Side-chain replacements in a minibinder against a ubiquinol-cytochrome c chaperone domain-containing protein from Hyphomicrobiales

Target sequence: MIFNLFRKPAVAPDAIDQAYRSIVAQSRQVRFYADWGVADTVTGRFDMVSLHLALYLRRLKNEPTARDFTQALVEHFFRDMDRSVRELGVTDLGVPKKVKTMGNVFYGLVAALDPALDSGDAADIESVLVRNVYGQAHPGAAQLAAYLIGESARLAALPVSELLPAAGVAA

Starting binder, 66 residues: MKLTKEEKEEFKELAWRFFFEFLENGYPAEDAMDLAMDLVEAAEISDDAEEVEEKLQKMADEFFGR

The predicted pose of the binder on its target:
């Protein structure tokens, strides 16, 4: 436990960046926005990256060899959010508060999505999406829920070796 | 006692290590995030090492049950 506070991560920065960029690319598929009604805004794009990252954390949560990788991915995500917020003109004094809010949104989504996926009931996943992504009932929630179920199953079928550093990203 | 750029990044890195340890020990993510981001904010804004060390001590006290 305390040893972990002083241990340096064993994951190469370039490998994390490549894995993260592939997750972002996956989250930018046109169909999420154009066909399924996710808002093509900073918030909607954040939600889609958050959902995909949540699926990776779910897939890797019981894999001790992935601990450093998943922590580095989450840290990279938050650094990307810090940079994005600054590019929007938020001052140095405001950035940590914005990142804290986004972080709480992200972990709230993880906490809701993971048990919804465990339940095997698509309606549970739709409820998470209505509350956290759409803000109201929307026909796209069923389509996105079906996508997330399929993507979760796809990740579960891949060996851990294909998900870690150089092979951690499919497309 | 002024913080260098490298020292600020070290404090931020330590904040993330505490955060992940809190999560692994079953602490609520929101509470862990509040503590971690308080340290990150102090390291980003303050040139006062004592203020940043105080936030670090608060995180350590919470983690070790003090």
């Amino acid at each position: 436990m305390i040893f972990n506070l002083f241990r340096k991560p064993a994951v190469a920065p370039d490998a994390i960046d490549q894995a993260y960029r592939s997750i972002v690319a996956q989250s930018r598929q046109v169909r999420f926005y154009a066909d399924w009604g996710v808002a093509d805004t900073v918030t909607g794009r954040f939600d889609m990256v958050s959902l995909h990252l949540a699926l990776y954390l779910r897939r890797l949560k019981n894999e001790p060899t992935a601990r450093d990788f998943t922590q580095a991915l989450v840290e990279h995500f938050f650094r990307d959010m810090d940079r994005s917020v600054r590019e929007l003109g938020v001052t140095d004094l405001g950035v940590p508060k914005k990142v804290k809010t986004m972080g709480n949104v992200f972990y709230g989504l993880v906490a809701a999505l993971d048990p919804a996926l465990d339940s095997g009931d698509a309606a549970d996943i739709e409820s998470v999406l209505v509350r956290n992504v759409y803000g109201q009932a929307h026909p796209g929630a069923a389509q996105l829920a079906a996508y997330l179920i399929g993507e979760s199953a796809r990740l579960a079928a891949l060996p851990v070796s294909e998900l870690l550093p150089a092979a951690g990203v499919a497309a | 006692m002024k913080l260098t750029k490298e020292e600020k990044e070290e404090f931020k890195e330590l904040a993330w290590r505490f955060f992940f340890e809190f999560l692994e020990n079953g602490y609520p993510a929101e509470d862990a995030m509040d503590l971690a981001m308080d340290l990150v904010e102090a390291a980003e804004i303050s040139d006062d090492a004592e203020e940043v060390e105080e936030k670090l001590q608060k995180m350590a006290d919470e983690f070790f049950g003090r």

The site was a mostly helical surface of the target. Its hydrophobic residues, including V74, F78, P96, V99 and Y107, lay among charged ones such as R67, E75, D82, R86 and K100, and the target's N-terminal segment contributed a further patch. In the starting binder, helix 1 met that segment, the stretch from R67 to F78, and Y107. Helix 2 lay against target residues from R86 to Y107, and helix 3 reached target I2 and L5.

All structures and changes in binding described here came from prediction, not measurement. Each step made one replacement in the current lead, the best design up to that point.

1. With W16Y, in helix 1, the binder was predicted to bind far worse than the starting design. The tryptophan had rested against target E75 and F78, whereas the tyrosine variant could not be placed reliably on the target. In this sequence, the broad indole ring may have supplied packing that a smaller ring could not match.

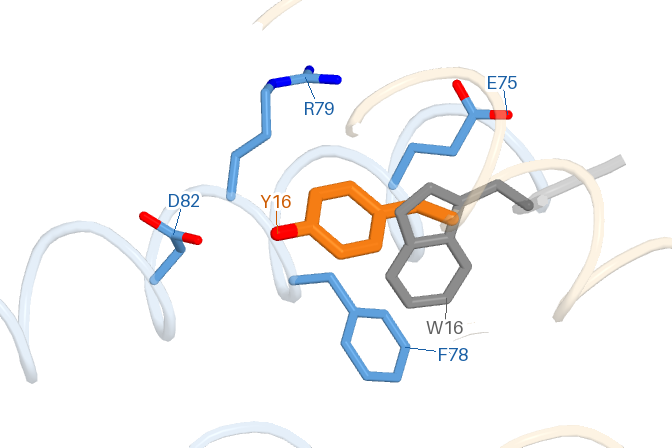
W16Y with target E75, F78, R79 and D82, showing the old side chain in gray, the new one in orange and target residues in blue. The close-ups each come from a single predicted structure, whose polar contacts are dashed; the discussion ignores those that don't recur across predictions.

2. Predicted affinity decreased sharply with F20S, also in helix 1. The phenylalanine had covered target Q71 and V74, and no dependable complex emerged with serine. A small polar side chain probably left the hydrophobic V74 without an adequate partner.

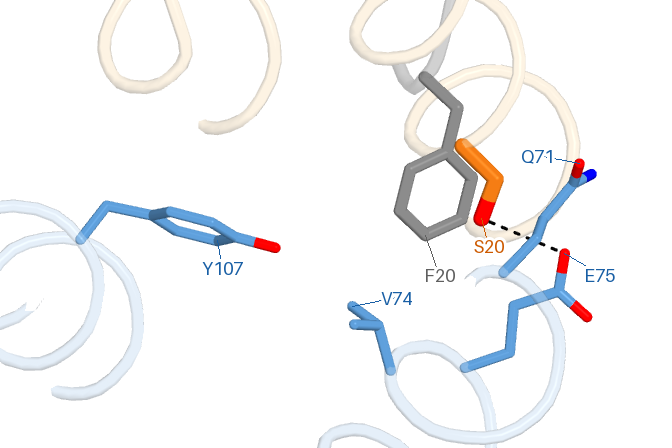
F20S beside target Q71, V74, E75 and Y107.

3. The helix 1 replacement E24I brought a large decrease in predicted affinity. The glutamate had formed a salt bridge with target R67 and a hydrogen bond with target Q71. Isoleucine can form neither, which may have contributed, but the variant's position on the target was too uncertain to establish a cause.

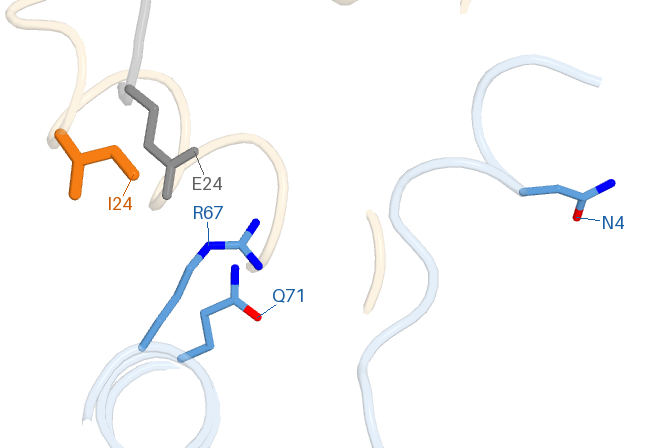
E24I with target N4, R67 and Q71.

4. R17H, in helix 1, was predicted to bind far worse. The arginine had lain against target L5 and P9 while hydrogen bonding to the backbone of target R7. Histidine gave no well-defined binding mode, perhaps because it is too short to reach that loop in the same way.

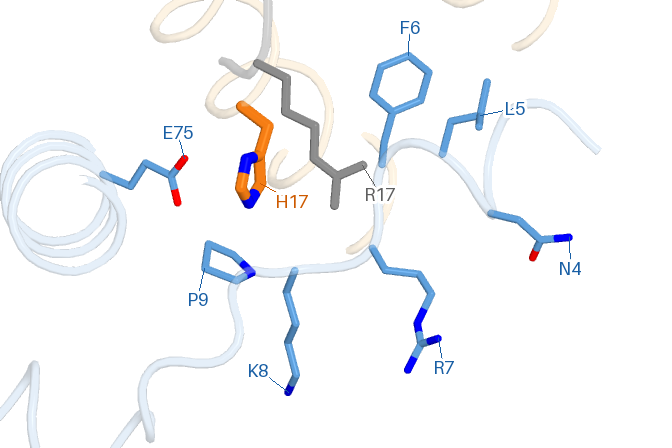
R17H with the target segment N4 to P9 and target E75.

5. Predicted affinity decreased with R17V, and the binder's placement was again unresolved. Valine is hydrophobic but short, and its side chain cannot donate a hydrogen bond. Nonpolar character alone apparently did not substitute for the arginine's reach toward target L5, R7 and P9.

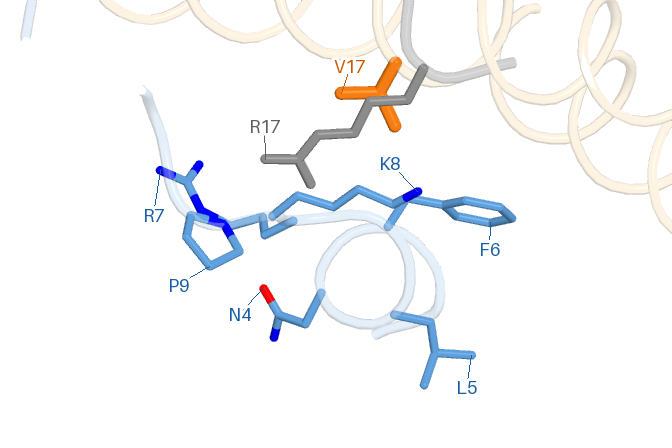
R17V beside target residues N4 to P9.

6. The R17W variant was predicted to bind much worse, leaving the starting design as the current lead. Tryptophan offers both bulk and a hydrogen bond donor, yet no credible arrangement replaced the arginine's contacts with the target loop. This suggested a need for flexibility or positive charge as well as size.

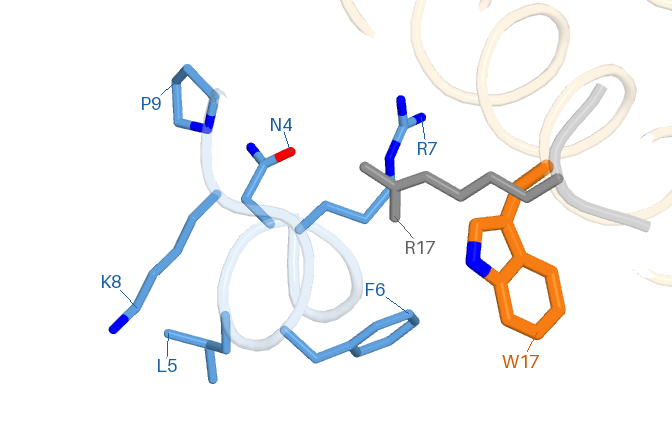
R17W and the target stretch from N4 to P9.

7. With L23Y, in helix 1, predicted affinity increased, and the variant became the current lead. Both leucine and tyrosine lay against target Y107, so the gain may have come from pairing two aromatic rings. Contacts also shifted elsewhere: binder K12 gained a salt bridge to target D82, binder W16 exchanged target E75 for R79, and binder E13 approached the like charge of target E75. Binder E24 lost its bonds to target R67 and Q71, so those bonds were evidently dispensable in this background.

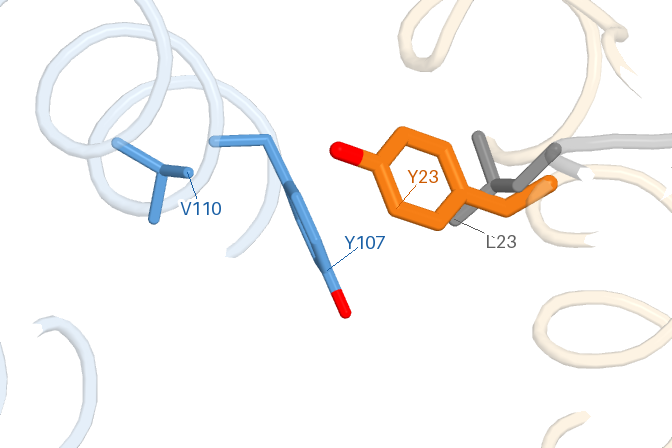
L23Y with target Y107 and V110.

8. E44Y, in helix 2, was predicted to bind worse than the current lead, which now carried L23Y. The glutamate had touched target P96 and formed a salt bridge with target R86, although it sat near the target's acidic D82 and D92. Tyrosine only grazed R86, and contacts of binder W16 with target D82 and binder R17 with target F6 disappeared. These losses seemingly outweighed any relief of charge repulsion.

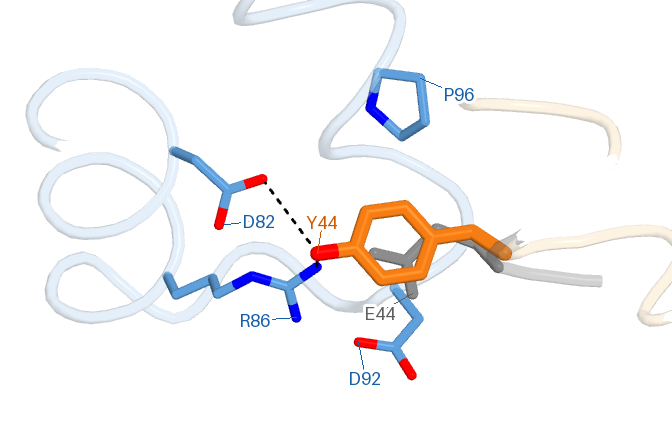
E44Y among target D82, R86, D92 and P96.

9. Predicted affinity decreased with F20H. In the current lead, phenylalanine contacted target T70, Q71 and V74, and histidine kept Q71 and V74 but not T70. Binder R17 also lost its packing against target F6 and K8. Together with the serine result, this suggested that a ring preserved part of the fit, but that a larger, nonpolar ring suited the patch better.

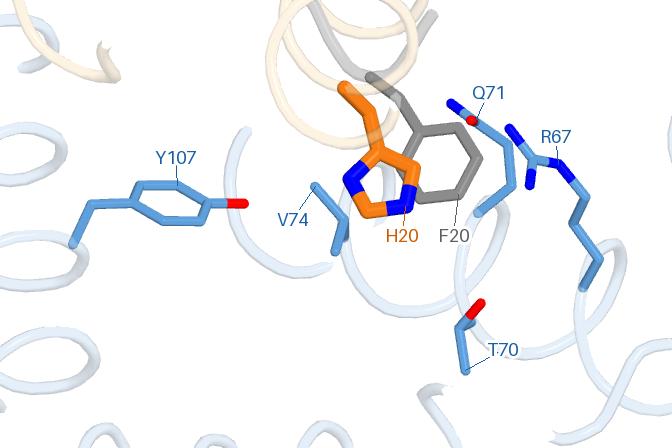
F20H with target R67, T70, Q71, V74 and Y107.

10. Q57E, in helix 3, left predicted affinity essentially unchanged and was not carried forward. The glutamine had touched target I2, while the glutamate had no consistent partner on the target. That contact therefore appeared to contribute little.

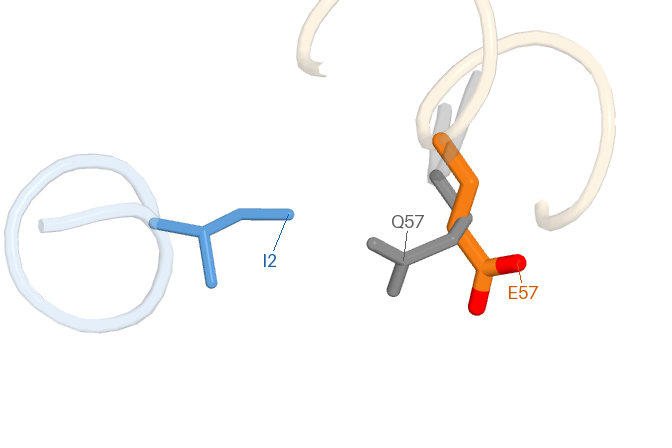
Q57E and target I2.

11. With R17P, the binder was predicted to bind far worse. In the current lead, the arginine ran along target F6, R7 and K8, hydrogen bonded to the F6 backbone and formed a salt bridge with target E75. The proline variant had no reliable docked position. Proline can supply neither polar interaction and may also have distorted helix 1.

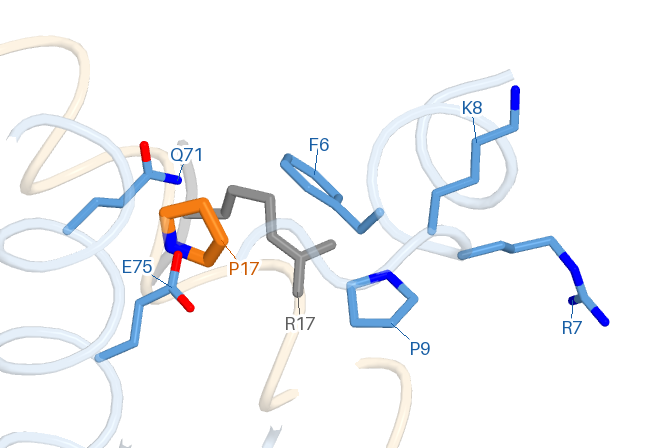
R17P with target F6 to P9, Q71 and E75.

12. The helix 1 variant L14M was predicted to bind about as well as the current lead, which was retained. Leucine had contacted target F3, whereas methionine contacted target F6, and binder L56 lost touch with target I2. One hydrophobic contact with the N-terminal segment seemed roughly as useful as another.

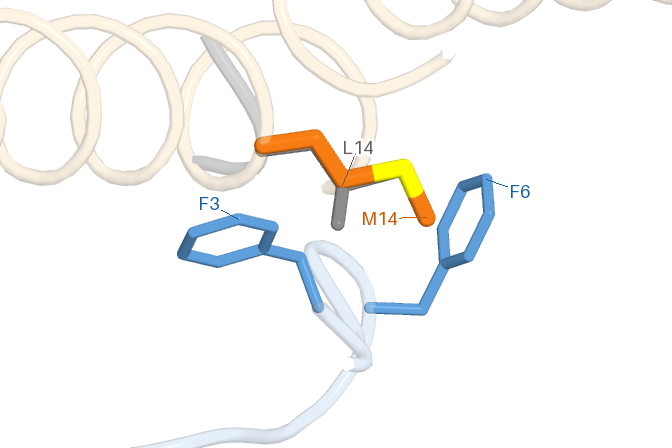
L14M beside target F3 and F6.

13. Predicted affinity decreased steeply with M33N, in helix 2. The methionine had nestled among target F78, K100, G103, N104 and Y107, and asparagine yielded no trustworthy complex. A shorter, polar side chain was probably unable to fill the space beside G103 or to cover the neighbouring aromatic rings.

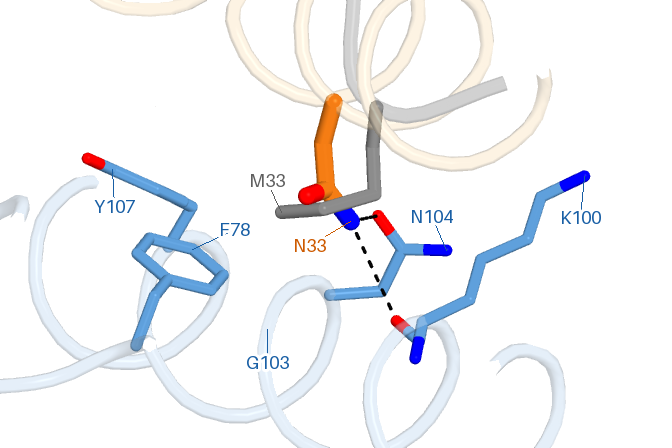
M33N among target F78, K100, G103, N104 and Y107.

14. E21S, in helix 1, was predicted to bind worse. The glutamate had lain against target F6 and formed a salt bridge with target R67, which serine scarcely reached. Binder E24 took up a salt bridge with R67, but binder W16 and R17 lost packing against target D82 and E75, respectively. The substitute charge pair apparently did not make up for these losses.

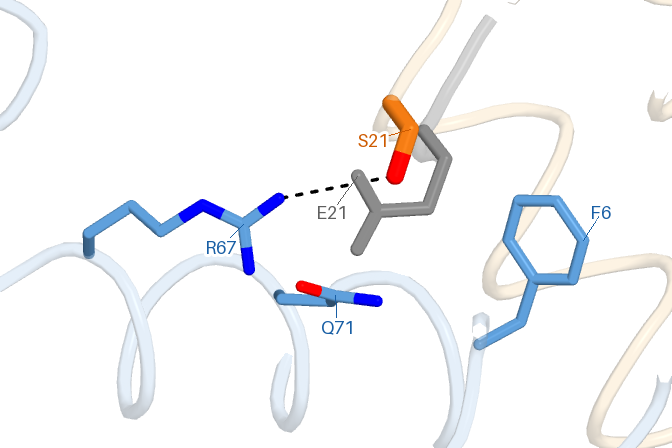
E21S with target F6, R67 and Q71.

15. M33F produced a large decrease in predicted affinity. The methionine's fit between target F78 and Y107 gave way to a complex that could not be modelled with confidence. Since both asparagine and phenylalanine fared badly, the position seemed to need a slender, flexible shape as well as hydrophobicity.

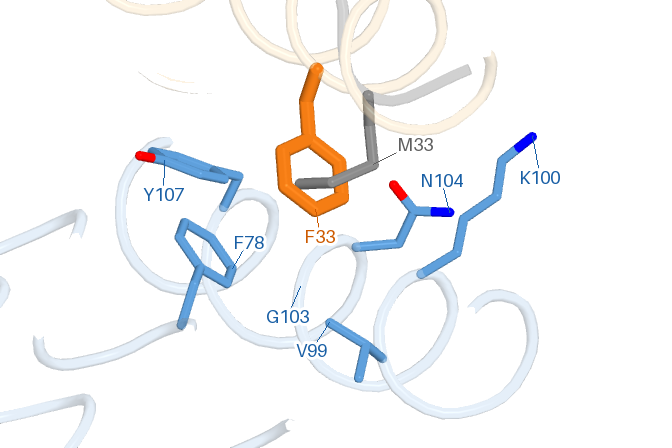
M33F with target F78, V99, K100, G103, N104 and Y107.

16. With M37F, in helix 2, the binder was predicted to bind far better, and L23Y/M37F became the current lead. Phenylalanine kept the methionine's contacts with target F78, V99 and K100 and also reached target P96. Elsewhere, binder L56 gained a contact with target F6, while binder L14 and E21 lost theirs with target F3 and F6, respectively. The ring probably filled this largely hydrophobic patch more completely, only one helical turn from where the same replacement had been poorly tolerated.

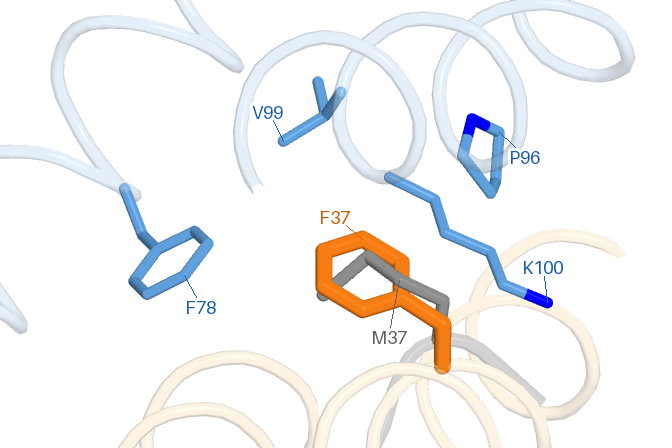
M37F among target F78, P96, V99 and K100.

17. When E44Y was made in the L23Y/M37F background, predicted affinity decreased greatly. The tyrosine kept the glutamate's packing against target D92 and P96, but a hydrogen bond replaced the salt bridge to target R86. Among other shifts, binder W16 lost contact with target R79 and D82. Both tests of this replacement pointed to the value of a negative charge facing R86.

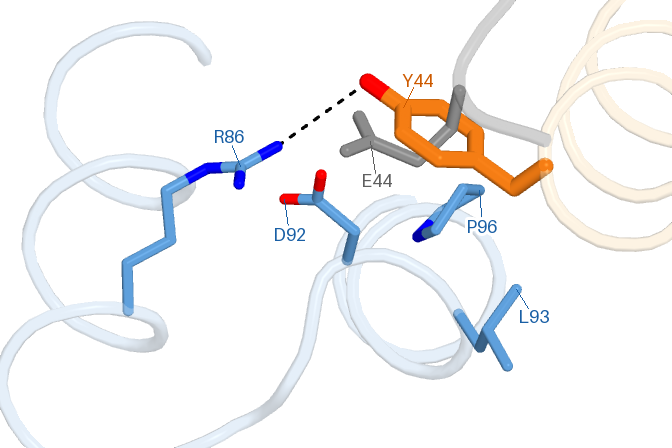
E44Y with target R86, D92, L93 and P96.

18. Predicted affinity stayed about the same with F64I, in helix 3, and the replacement was not kept. The phenylalanine had rested on target L5, while isoleucine made no lasting contact with the target. As at binder position 57, a contact between helix 3 and the target's N-terminus seemed expendable.

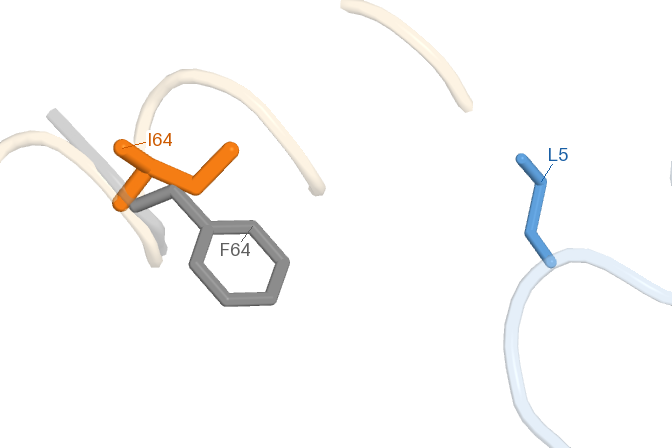
F64I and target L5.

19. W16Y, made in the L23Y/M37F background, was predicted to bind better and was carried forward. Tryptophan had contacted target F78, R79 and D82, whereas tyrosine lay against target E75 and F78. Binder E13 gained packing against target R79, and binder R17 lost its hydrogen bond to the backbone of target F6. The result reversed that of step 1. Binder F37, which also touched target F78, may have made a smaller ring preferable, but its influence was not separated from that of L23Y.

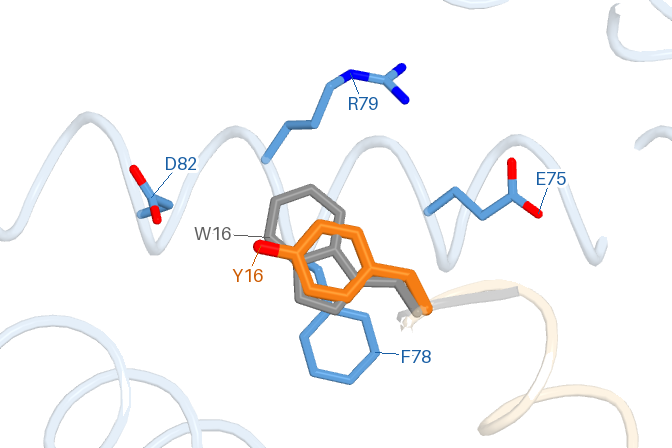
W16Y beside target E75, F78, R79 and D82.

The best design overall carried W16Y/L23Y/M37F. It was predicted to bind far better than the starting design, and its interface was modelled with confidence.

Final binder sequence: MKLTKEEKEEFKELAYRFFFEFYENGYPAEDAMDLAFDLVEAAEISDDAEEVEEKLQKMADEFFGR

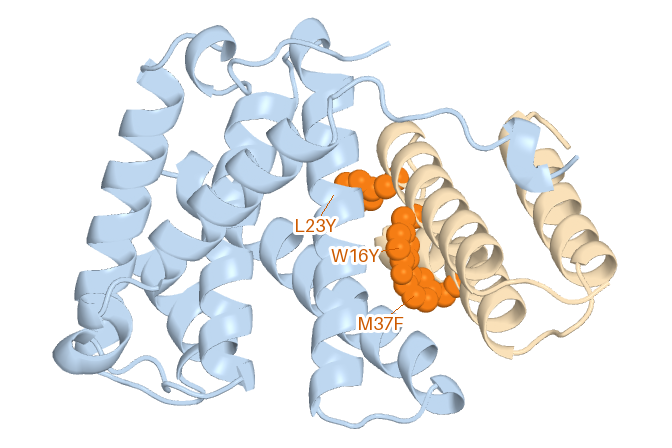
The whole final complex, with the target in pale blue, the binder in pale orange and the side chains that differ from the start as orange spheres.

Taken together, the predictions favored a binder with an aromatic and hydrophobic face spanning helices 1 and 2. Binder F37 covered target F78, P96 and V99, binder F20 covered target Q71 and V74, and binder Y23 met target Y107. Binder position 33 was best served by flexible methionine. At binder position 16, the preferred ring depended on the rest of the sequence: tryptophan at the start, and tyrosine once Y23 and F37 were present.

Around this face, the predictions favored keeping the charge pairs of binder R17 with target E75, binder E21 with target R67, and binder E44 with target R86, with R17 also bonding to the backbone of the target's N-terminal loop. Binder positions 14, 57 and 64 were indifferent to the replacements tried. The changes to avoid in the binder, on these predictions, were smaller polar residues at 20, asparagine or phenylalanine at 33, giving up the arginine at 17, and the neutral replacements tested for the glutamates at 21, 24 and 44.